# Mutations in a nanobody designed against a Flavobacteriales lipoprotein

The target is a lipoprotein from a Flavobacteriales bacterium, possibly a single domain of it: MKLLKTLCMLVILLTACNNIGTKKLTPYDAAQQACECMKLSKDSSEDGVQSFKDCNTKTTDMISEYKDDPEWMGKWREELMKILKDCMSE

The starting nanobody, numbered sequentially along its chain, is: QVQLVESGGGLVRPGGSLRLSCAASGSNFILVGNGWYRQAPGKQRELVARIILMVDTNYADSVKGRFTISRDNAKNAVYLQMNSLKPEDTAVYYCNAMEIGEGIEQYWGQGTQVTVSS

Computed backbone of the complex, before any changes:
């Protein structure tokens, strides 16, 4: 409870203290997160398959609050498609 | 909701060939890739072959040079050509699809049995 309470207060302070510099999760940032997950897709071992799945679940959770915003979701998908090939090249 | 249906499995002698097919329906999102996985009795499911954006292929070491994954976008289908089959290729083969939708979504078929035996 202490750690969770402290984390919530830090997040609130960051967003409240700098509204001009406050940045919502952008479609670009979400695409970069998904890209990091795609880099894990090259590991065909059992651990690699699990890590890829867990990373993709985290990405889905991050963007879940935007699921009812078609413009945001469309931009997110577009940004990911622009970089996806590079994400797989490693 | 994506539905995946595998076909083309069966019994084949060592050195033989099989072609697995996976038909997809119900897709509403951007397809990123397809894969074939397999699971032998008493073993964990393993990646066999994956294709991303129709050009970036990846194969398990044990099947390189013998298996080929391919995709037909017009038919919304993915294939696994399996040549020079060995008894150790015996497994249930599962089709996988990965889409960009309300997140990164993966879908699985019910599997098709491949048995390589004399």
């Amino acid at each position: 409870m202490k750690l969770l309470k402290t984390l919530c207060m830090l997040v609130i302070l960051l967003t409240a203290c700098n509204n001009i510099g406050t940045k919502k999760l952008t479609p670009y940032d979400a695409a970069q997160q998904a890209c990091e997950c795609m880099k894990l897709s090259k590991d065909s071992s059992e651990d690699g398959v699990q890590s890829f799945k867990d990373c993709n679940t985290k990405t889905t959770d991050m963007i879940s609050e935007y699921k009812d915003d078609p413009e945001w979701m469309g931009k997110w998908r577009e940004e990911l498609m622009k970089i996806l090939k590079d994400c797989m090249s490693e | 909701q994506v539905q995946l249906v595998e076909s083309g499995g069966g019994l084949v002698r060592p050195g033989g060939s099989l072609r697995l097919s996976c038909a997809a329906s119900g897709s509403n999102f951007i397809l990123v890739g397809n894969g074939w996985y397999r699971q032998a009795p008493g073993k964990q499911r393993e990646l066999v072959a994956r294709i991303i954006l129709m050009v970036d292929t990846n194969y398990a070491d044990s099947v390189k040079g013998r298996f080929t994954i391919s995709r037909d976008n017009a038919k919304n289908a993915v294939y696994l050509q399996m040549n020079s089959l060995k008894p150790e290729d015996t497994a249930v083969y599962y089709c996988n699809a990965m889409e960009i939708g309300e997140g990164i979504e993966q879908y699985w078929g019910q599997g098709t049995q491949v048995t390589v035996s004399s």

All structures and binding effects described here are computed predictions, and none has been measured.

1. Phe29Tyr in the binder's CDR1, with Ile100Gln and Ile104Thr in CDR3, is predicted to be harmful, and the starting design remains the current lead. Originally, Phe29 rests against target Arg77, Ile100 against target Trp76, Arg77 and Leu80, and Ile104 against target Ala34, Met38, Asn56 and Trp76. The variant has no reliable placement on the target. Putting polar groups on a largely nonpolar surface is a plausible cause, although the three mutations cannot be separated.

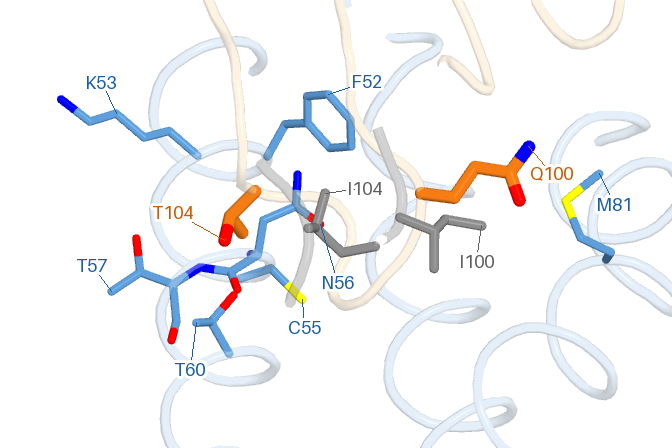
Ile100Gln and Ile104Thr, overlaid on the earlier pose near target Phe52, Asn56, Thr60 and Met81, with old side chains gray, new ones orange and target residues blue. Only one of the repeated predictions is pictured each time, with dashes for its possible hydrogen bonds; the text goes by what most predictions agree on, which may be fewer bonds.

2. With Leu53Phe in CDR2, the binder is less likely to bind, by the model. Leu53 lies against target Leu84 and Lys85, whereas the phenylalanine variant cannot be positioned with confidence. Both side chains are hydrophobic, so the difficulty may be one of shape: a broad, rigid ring could fit poorly against this stretch of helix.

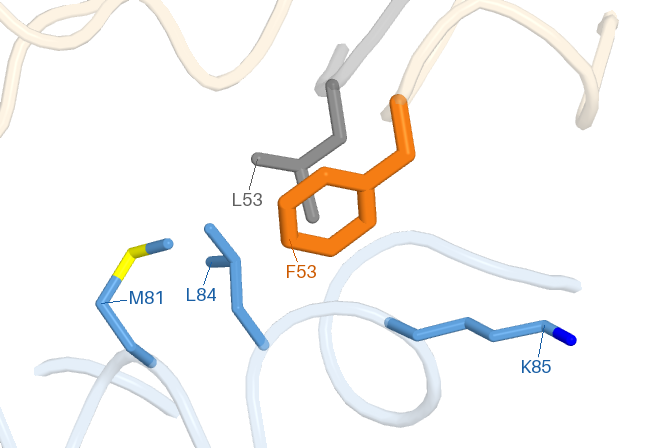
Leu53Phe beside target Met81, Leu84 and Lys85.

3. Leu53Met is predicted to be harmless but brings no gain, and the current lead keeps leucine. Methionine preserves the contact with target Leu84 and gives up the one with Lys85. Taken with the phenylalanine result, this suggests that the position accepts a flexible nonpolar chain more readily than a ring.

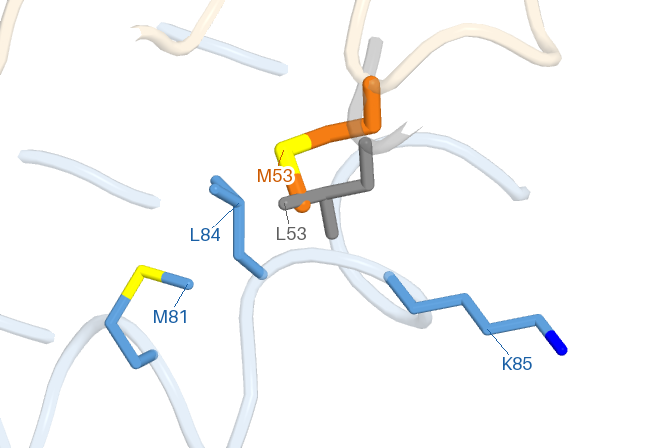
Leu53Met with target Met81, Leu84 and Lys85.

4. The pair Phe29Tyr and Gly101Thr ranks worse than the current lead. Both original residues meet target Arg77, Phe29 through its ring and Gly101 through a backbone hydrogen bond, and the variant yields no dependable pose. Threonine branches close to the backbone and could restrict a loop shape that glycine allows, but the tyrosine may also contribute.

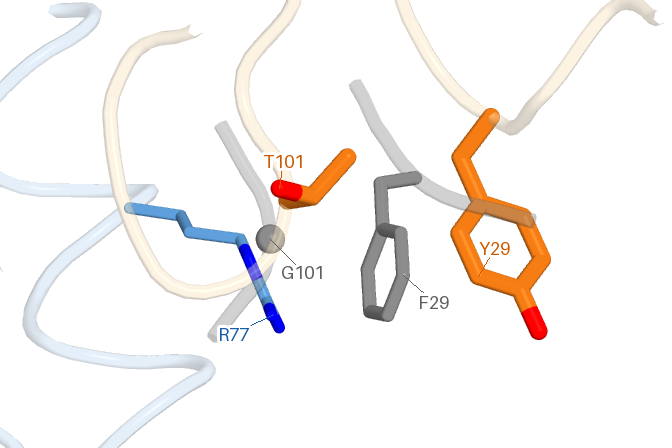
Gly101Thr and Phe29Tyr around target Arg77.

5. Val55Tyr in CDR2, together with Gly103Glu in CDR3, is computed to be unfavorable. Val55 has no persistent contact with the target, and Gly103 only grazes target Thr60, Ile63 and Trp76. The model finds no convincing arrangement for the new complex. One possibility is that a long, charged glutamate lacks room where the loop passes close to the target.

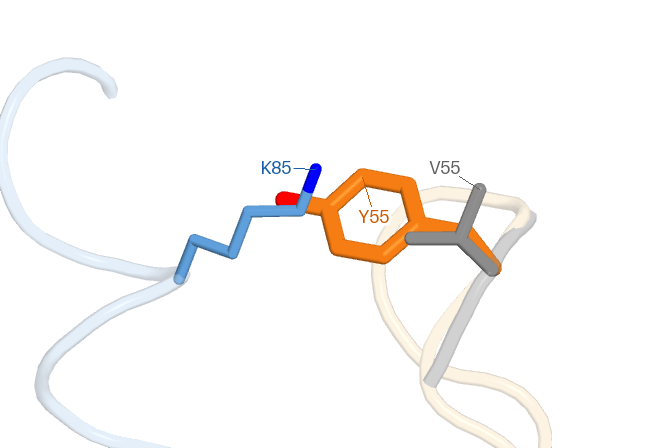
Val55Tyr, overlaid on the earlier pose near target Lys85.

6. Phe29Arg alone is predicted to destabilize the complex. The phenylalanine ring sits against target Arg77, and with arginine in its place the binding pose becomes uncertain. An aromatic face is a good partner for an arginine side chain, whereas a second positive charge may be repelled by it.

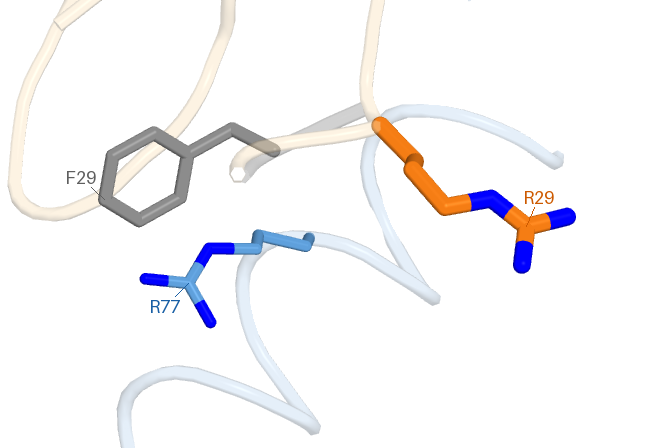
Phe29Arg, superimposed on the earlier pose next to target Arg77.

7. Combining Ile100Val and Ile104Met makes the binder less likely to bind, by the model. The two isoleucines cover a patch that includes target Ala34, Met38, Trp76 and Leu80, and Ile104 also forms a backbone hydrogen bond to target Thr60. The variant has no trustworthy pose, even though both replacements are nonpolar. Length and branching therefore seem to matter at one or both positions.

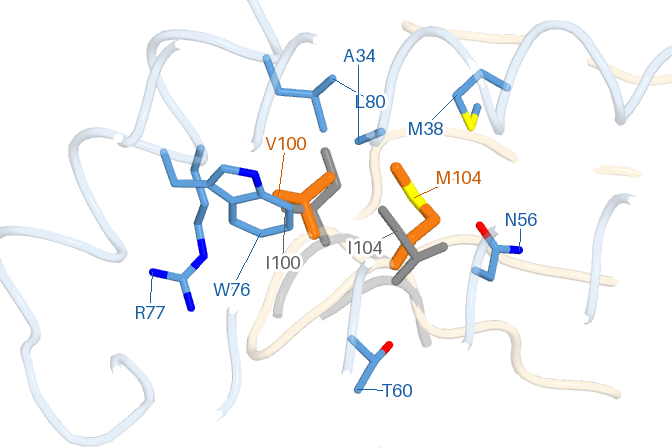
Ile104Met and Ile100Val among target Ala34, Met38, Trp76, Arg77 and Leu80.

8. Ile52Leu in CDR2 and Gly101Gln in CDR3 are jointly predicted to be harmful. In the current lead, Ile52 touches target Met88 and the Gly101 backbone bonds to target Arg77; the variant cannot be placed reliably. Glutamine is the larger chemical change and might crowd the loop, though its effect is not isolated from that of the leucine.

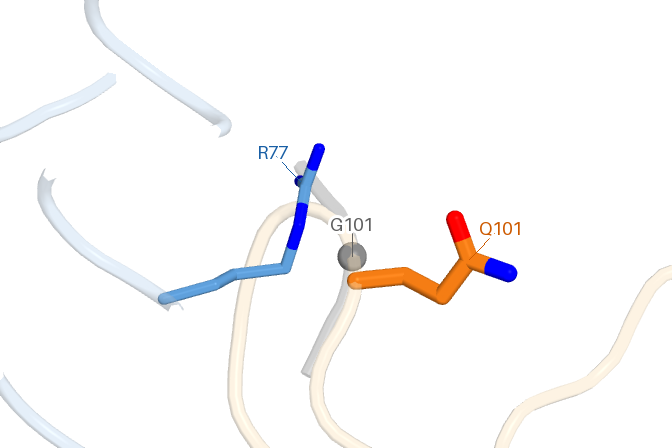
Gly101Gln near target Arg77.

9. A variant carrying Ile30Asn and Asn34Met in CDR1 and Gly101Ser in CDR3 ranks about level with the current lead and is not retained. Ser101 keeps the backbone hydrogen bond to target Arg77, suggesting that a small side chain fits here. Asn30 loses the isoleucine's contact with target Met81, which binder Val32 now touches, and binder position 34 makes no steady contact in either form. Binder Phe29 leaves target Arg77, and binder Arg50 loses its bond to the backbone of target Ser41, with no evident net cost.

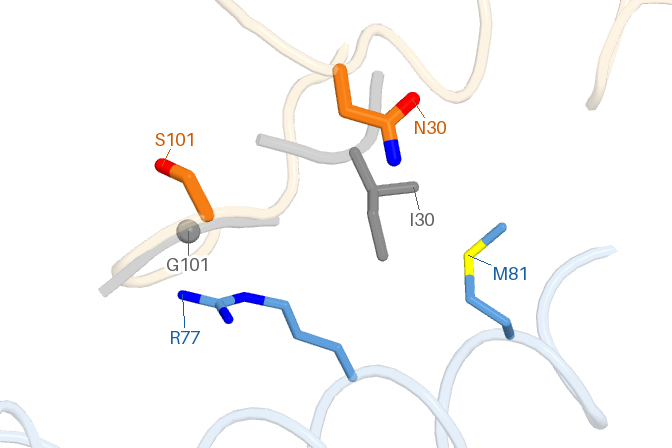
Gly101Ser and Ile30Asn with target Arg77 and Met81.

10. Gly103Ser is computed to be unfavorable. Glycine makes only glancing contact with target Thr60, Ile63 and Trp76, yet this small substitution leaves the complex without a well-defined pose. The position may offer no room for a side chain, or may need a backbone conformation that glycine adopts most easily.

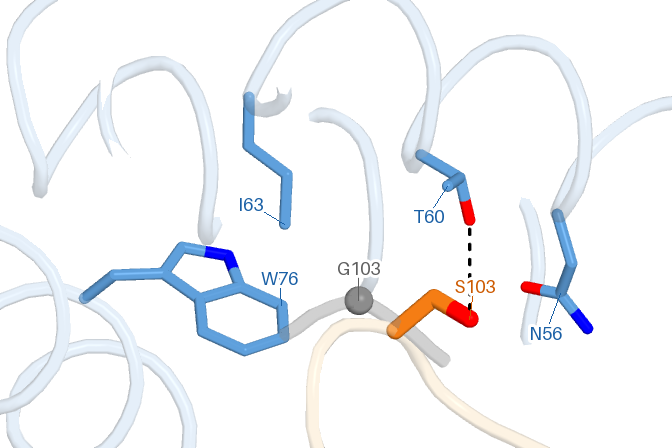
Gly103Ser near target Asn56, Thr60, Ile63 and Trp76.

11. Gly103Asp with Ile104His ranks worse, and the starting design is still the current lead. The mutations remove the glycine that skirts target Thr60 and Ile63 and the isoleucine that contacts target Ala34, Met38 and Trp76. No credible pose emerges. Either could be responsible, since even serine is disfavored at 103 and histidine brings a polar ring to a mostly hydrophobic patch.

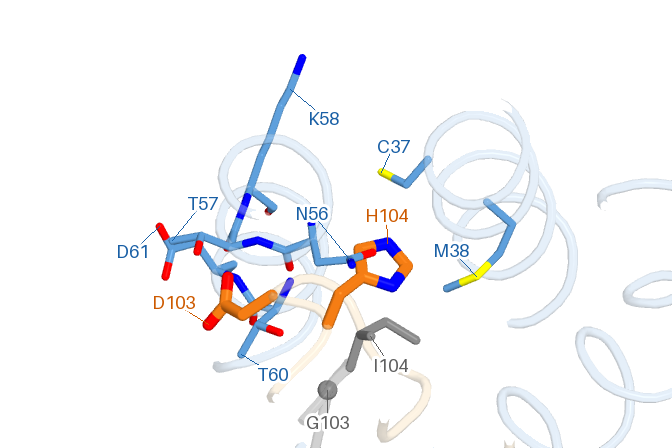
Ile104His and Gly103Asp, overlaid on the earlier pose near target Met38, Asn56, Thr60 and Asp61.

12. Met54Gly in CDR2, with Glu102Asp in CDR3, is predicted to stabilize the complex greatly, and this variant becomes the current lead. Glu102 only brushes target Thr60, Ile63, Met73 and Arg77, whereas Asp102 forms a salt bridge with Arg77. The shorter side chain probably holds the same charge in a better position. Residue 54 has no steady target contact before or after, but may influence the shape of CDR2, so the gain belongs to the pair. Elsewhere, binder Arg50 shifts its hydrogen bond from the backbone of target Ser41 to the side chain and meets target Lys42. Binder Val32 gains target Met81, while binder Leu47 leaves target Ser44.

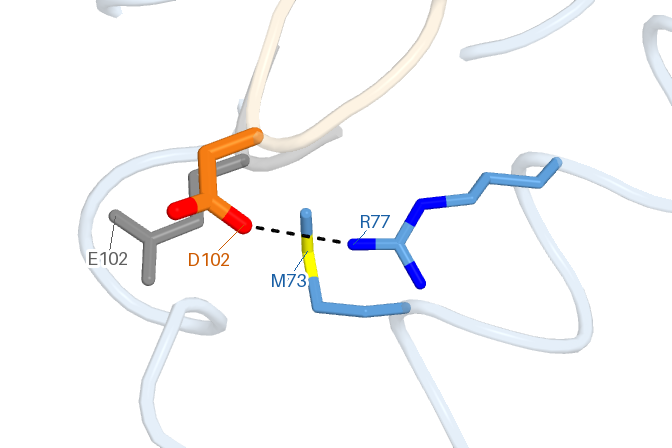
Glu102Asp with target Met73 and Arg77.

13. Glu99Thr in CDR3 is predicted to be harmful relative to the new lead. Neither residue engages the target steadily, so the effect is presumably indirect, perhaps through loop conformation. Binder Ile100 gains target Met81, but Phe29 separates from target Arg77, and Arg50 loses hydrogen bonds to target Ser41 and the backbone of target Met88.

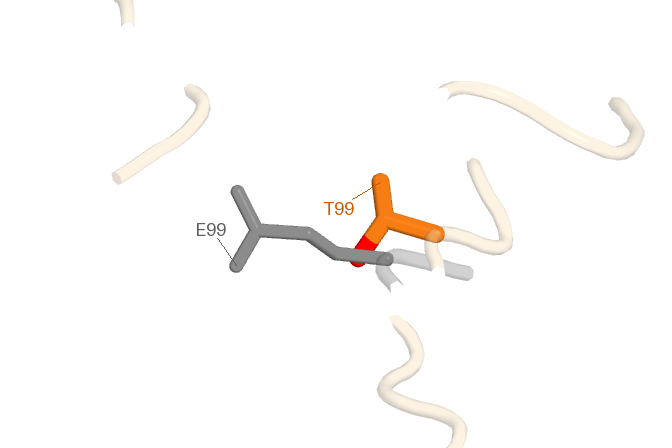
Glu99Thr, with no target residue close enough to be drawn.

14. The combination of Phe29Trp, Val32Ile and Ile52Leu is less likely to bind, by the model. Trp29 still lies against target Arg77. Ile32 keeps target Leu84 but trades Met81 for Met38, and Leu52 keeps target Met88 but loses Leu84. Binder Ile30, Leu53 and Ile100 gain contacts, while binder Asp56 and Met98 lose their packing on target Lys85 and Met88, respectively. The nonpolar surface appears to be rearranged without fitting better, and no single cause stands out.

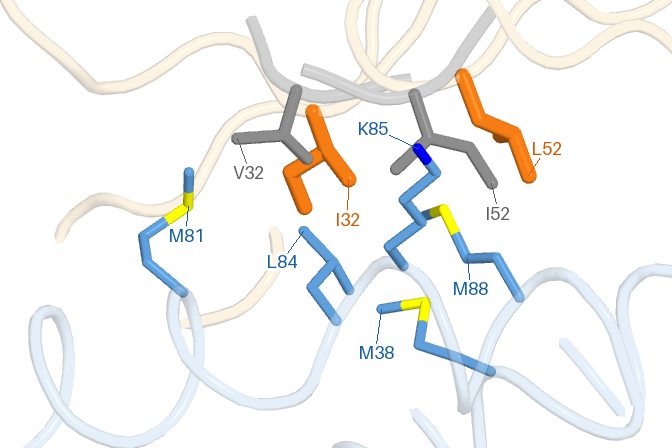
Val32Ile and Ile52Leu facing target Met38, Met81, Leu84, Lys85 and Met88.

15. Val55Thr ranks better and is carried into the current lead. Neither side chain makes a lasting contact with the target, although binder Leu47 now reaches target Lys42 and binder Met98 reaches target Ser41. Threonine resembles valine in shape but carries a hydroxyl, which may suit a position exposed to water. Direct contacts at this residue do not explain the gain.

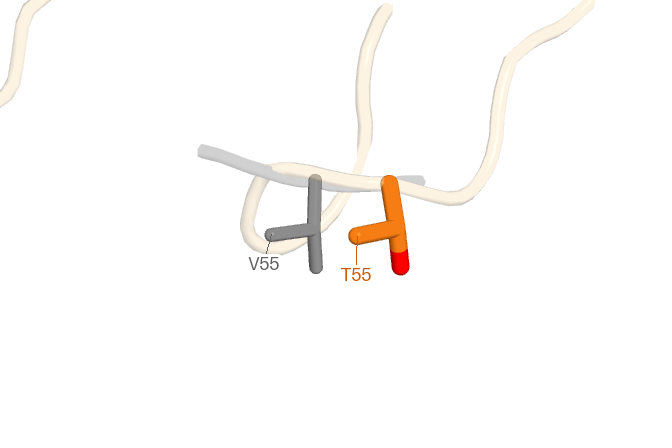
Val55Thr, with no target residue within drawing range.

16. Ile52Val and Asp56Gly, both in CDR2, are together computed to be unfavorable. In the current lead, Asp56 lies against target Lys85 and forms a salt bridge with it; glycine hardly reaches that lysine. Val52 touches target Leu84 and Lys85 as well as Met88, and binder Arg50 regains its bond to the target Ser41 backbone, but binder Ile30, Leu47 and Met98 lose contacts. The missing salt bridge is a reasonable, though unproven, explanation.

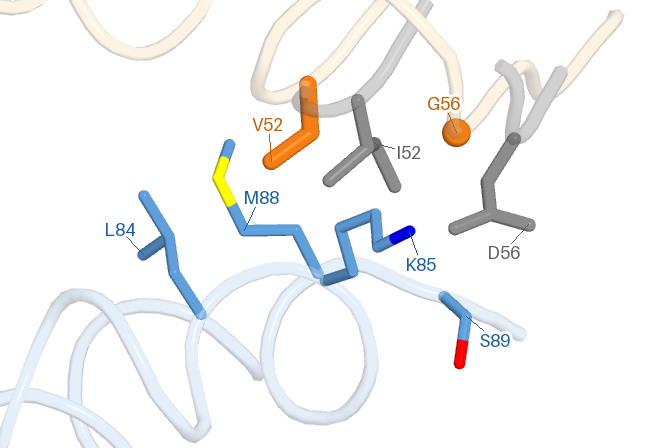
Ile52Val and Asp56Gly near target Leu84, Lys85, Met88 and Ser89.

17. Pairing Ile30Ser with Asp56Gly is predicted to destabilize the complex. Ser30 gives up the contact with target Met81, and Gly56 loses both the packing and the salt bridge with target Lys85. Binder Arg50 also disengages from target Ser41 and Lys42, and binder Leu47 from Lys42, although Ile104 gains target Trp76. Because Ile30 was replaced without net cost in variant 9, position 56 is the likelier source of the decline.

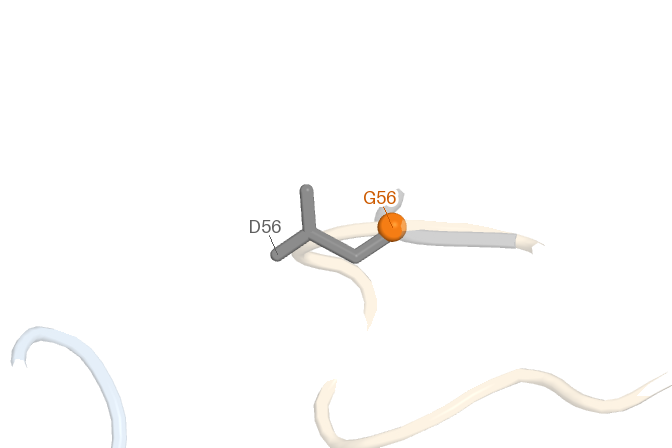
Asp56Gly, with the old binder overlaid on the new pose and no target residue near enough to be drawn.

18. Asp56Tyr in CDR2, with Glu105Pro and Gln106Met in CDR3, is predicted to be helpful, and all three enter the current lead. Tyr56 replaces the salt bridge to target Lys85 with a hydrogen bond while still lying against the lysine, so a negative charge seems unnecessary here. Met106 retains glutamine's contact with target Phe52 and offers it a less polar partner. Pro105 grazes target Asn56, where glutamate had no steady contact, and may stiffen the loop. Next to it, binder Ile104 gains packing on target Phe52 and a backbone hydrogen bond to target Asn56. Binder Leu47, Arg50 and Met98 each lose a contact, and the net gain cannot be assigned to one mutation.

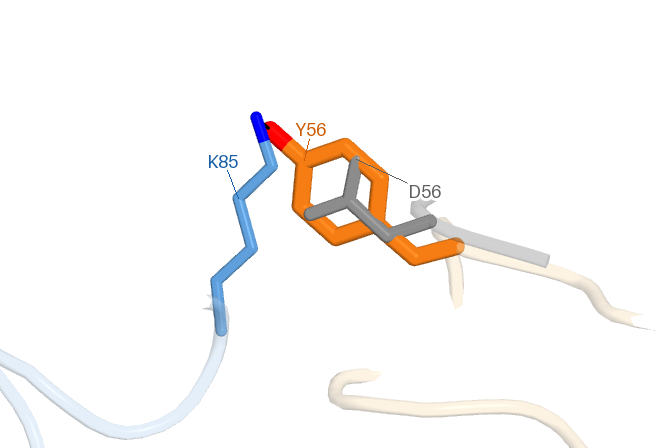
Asp56Tyr beside target Lys85.

19. Tyr56Gly, Gly101Ser and Asp102Gly together rank far worse than the current lead. The two new glycines remove the hydrogen bond and packing with target Lys85 and the salt bridge to target Arg77. Binder Phe29 also leaves Arg77, and framework residues Tyr37 and Arg45 lose contacts with target Ser41 and Ser44, respectively. Ser101 again preserves the backbone bond to Arg77, so the large drop probably reflects the side chains lost at 56 and 102.

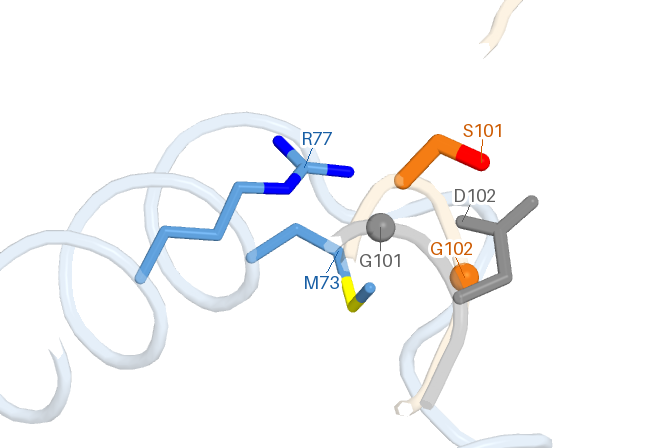
Asp102Gly and Gly101Ser with target Met73 and Arg77.

Variant 18 is the best design overall and ranks far better than the start, with a confidently predicted interface. It carries Met54Gly, Val55Thr, Asp56Tyr, Glu102Asp, Glu105Pro and Gln106Met, and its sequence is: QVQLVESGGGLVRPGGSLRLSCAASGSNFILVGNGWYRQAPGKQRELVARIILGTYTNYADSVKGRFTISRDNAKNAVYLQMNSLKPEDTAVYYCNAMEIGDGIPMYWGQGTQVTVSS

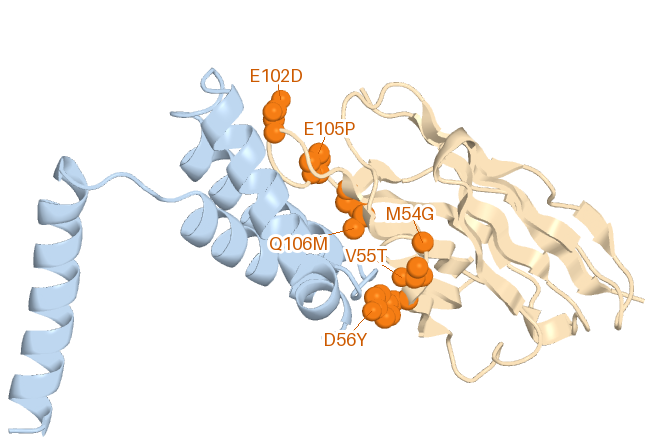
The final complex, with the target pale blue, the binder pale orange and side chains that differ from the start shown as orange spheres.

The predictions favor a binder that covers the hydrophobic face of the target's helices with closely fitted nonpolar side chains. In CDR3, Met98, Ile100, Ile104 and Met106 share a surface formed by target Ala34, Met38, Phe52, Leu80, Leu84 and Met88. Binder Val32 and Leu53 add contacts with target Leu84, and binder Ile52 with target Met88.

Two basic target residues call for specific partners. Arg77 is best served in these models by aspartate at binder position 102, the backbone of Gly101 and the ring of Phe29. Lys85 appears to need a side chain at binder position 56 that offers both packing and a polar interaction, as tyrosine does. At the edge of the site, binder Tyr37, Arg45 and Arg50 form hydrogen bonds to target Ser41 and Ser44. Away from direct contact, the predictions prefer threonine to valine at binder position 55, and glutamate to threonine at 99.

The clearest binder changes to avoid, each unfavorable on its own in the model, are arginine at 29, phenylalanine at 53 and replacing Gly103 with even serine. With evidence only from combined mutations, the predictions also discourage replacing the isoleucines at 100 and 104, going larger than serine at 101, and reducing 56 or 102 to glycine.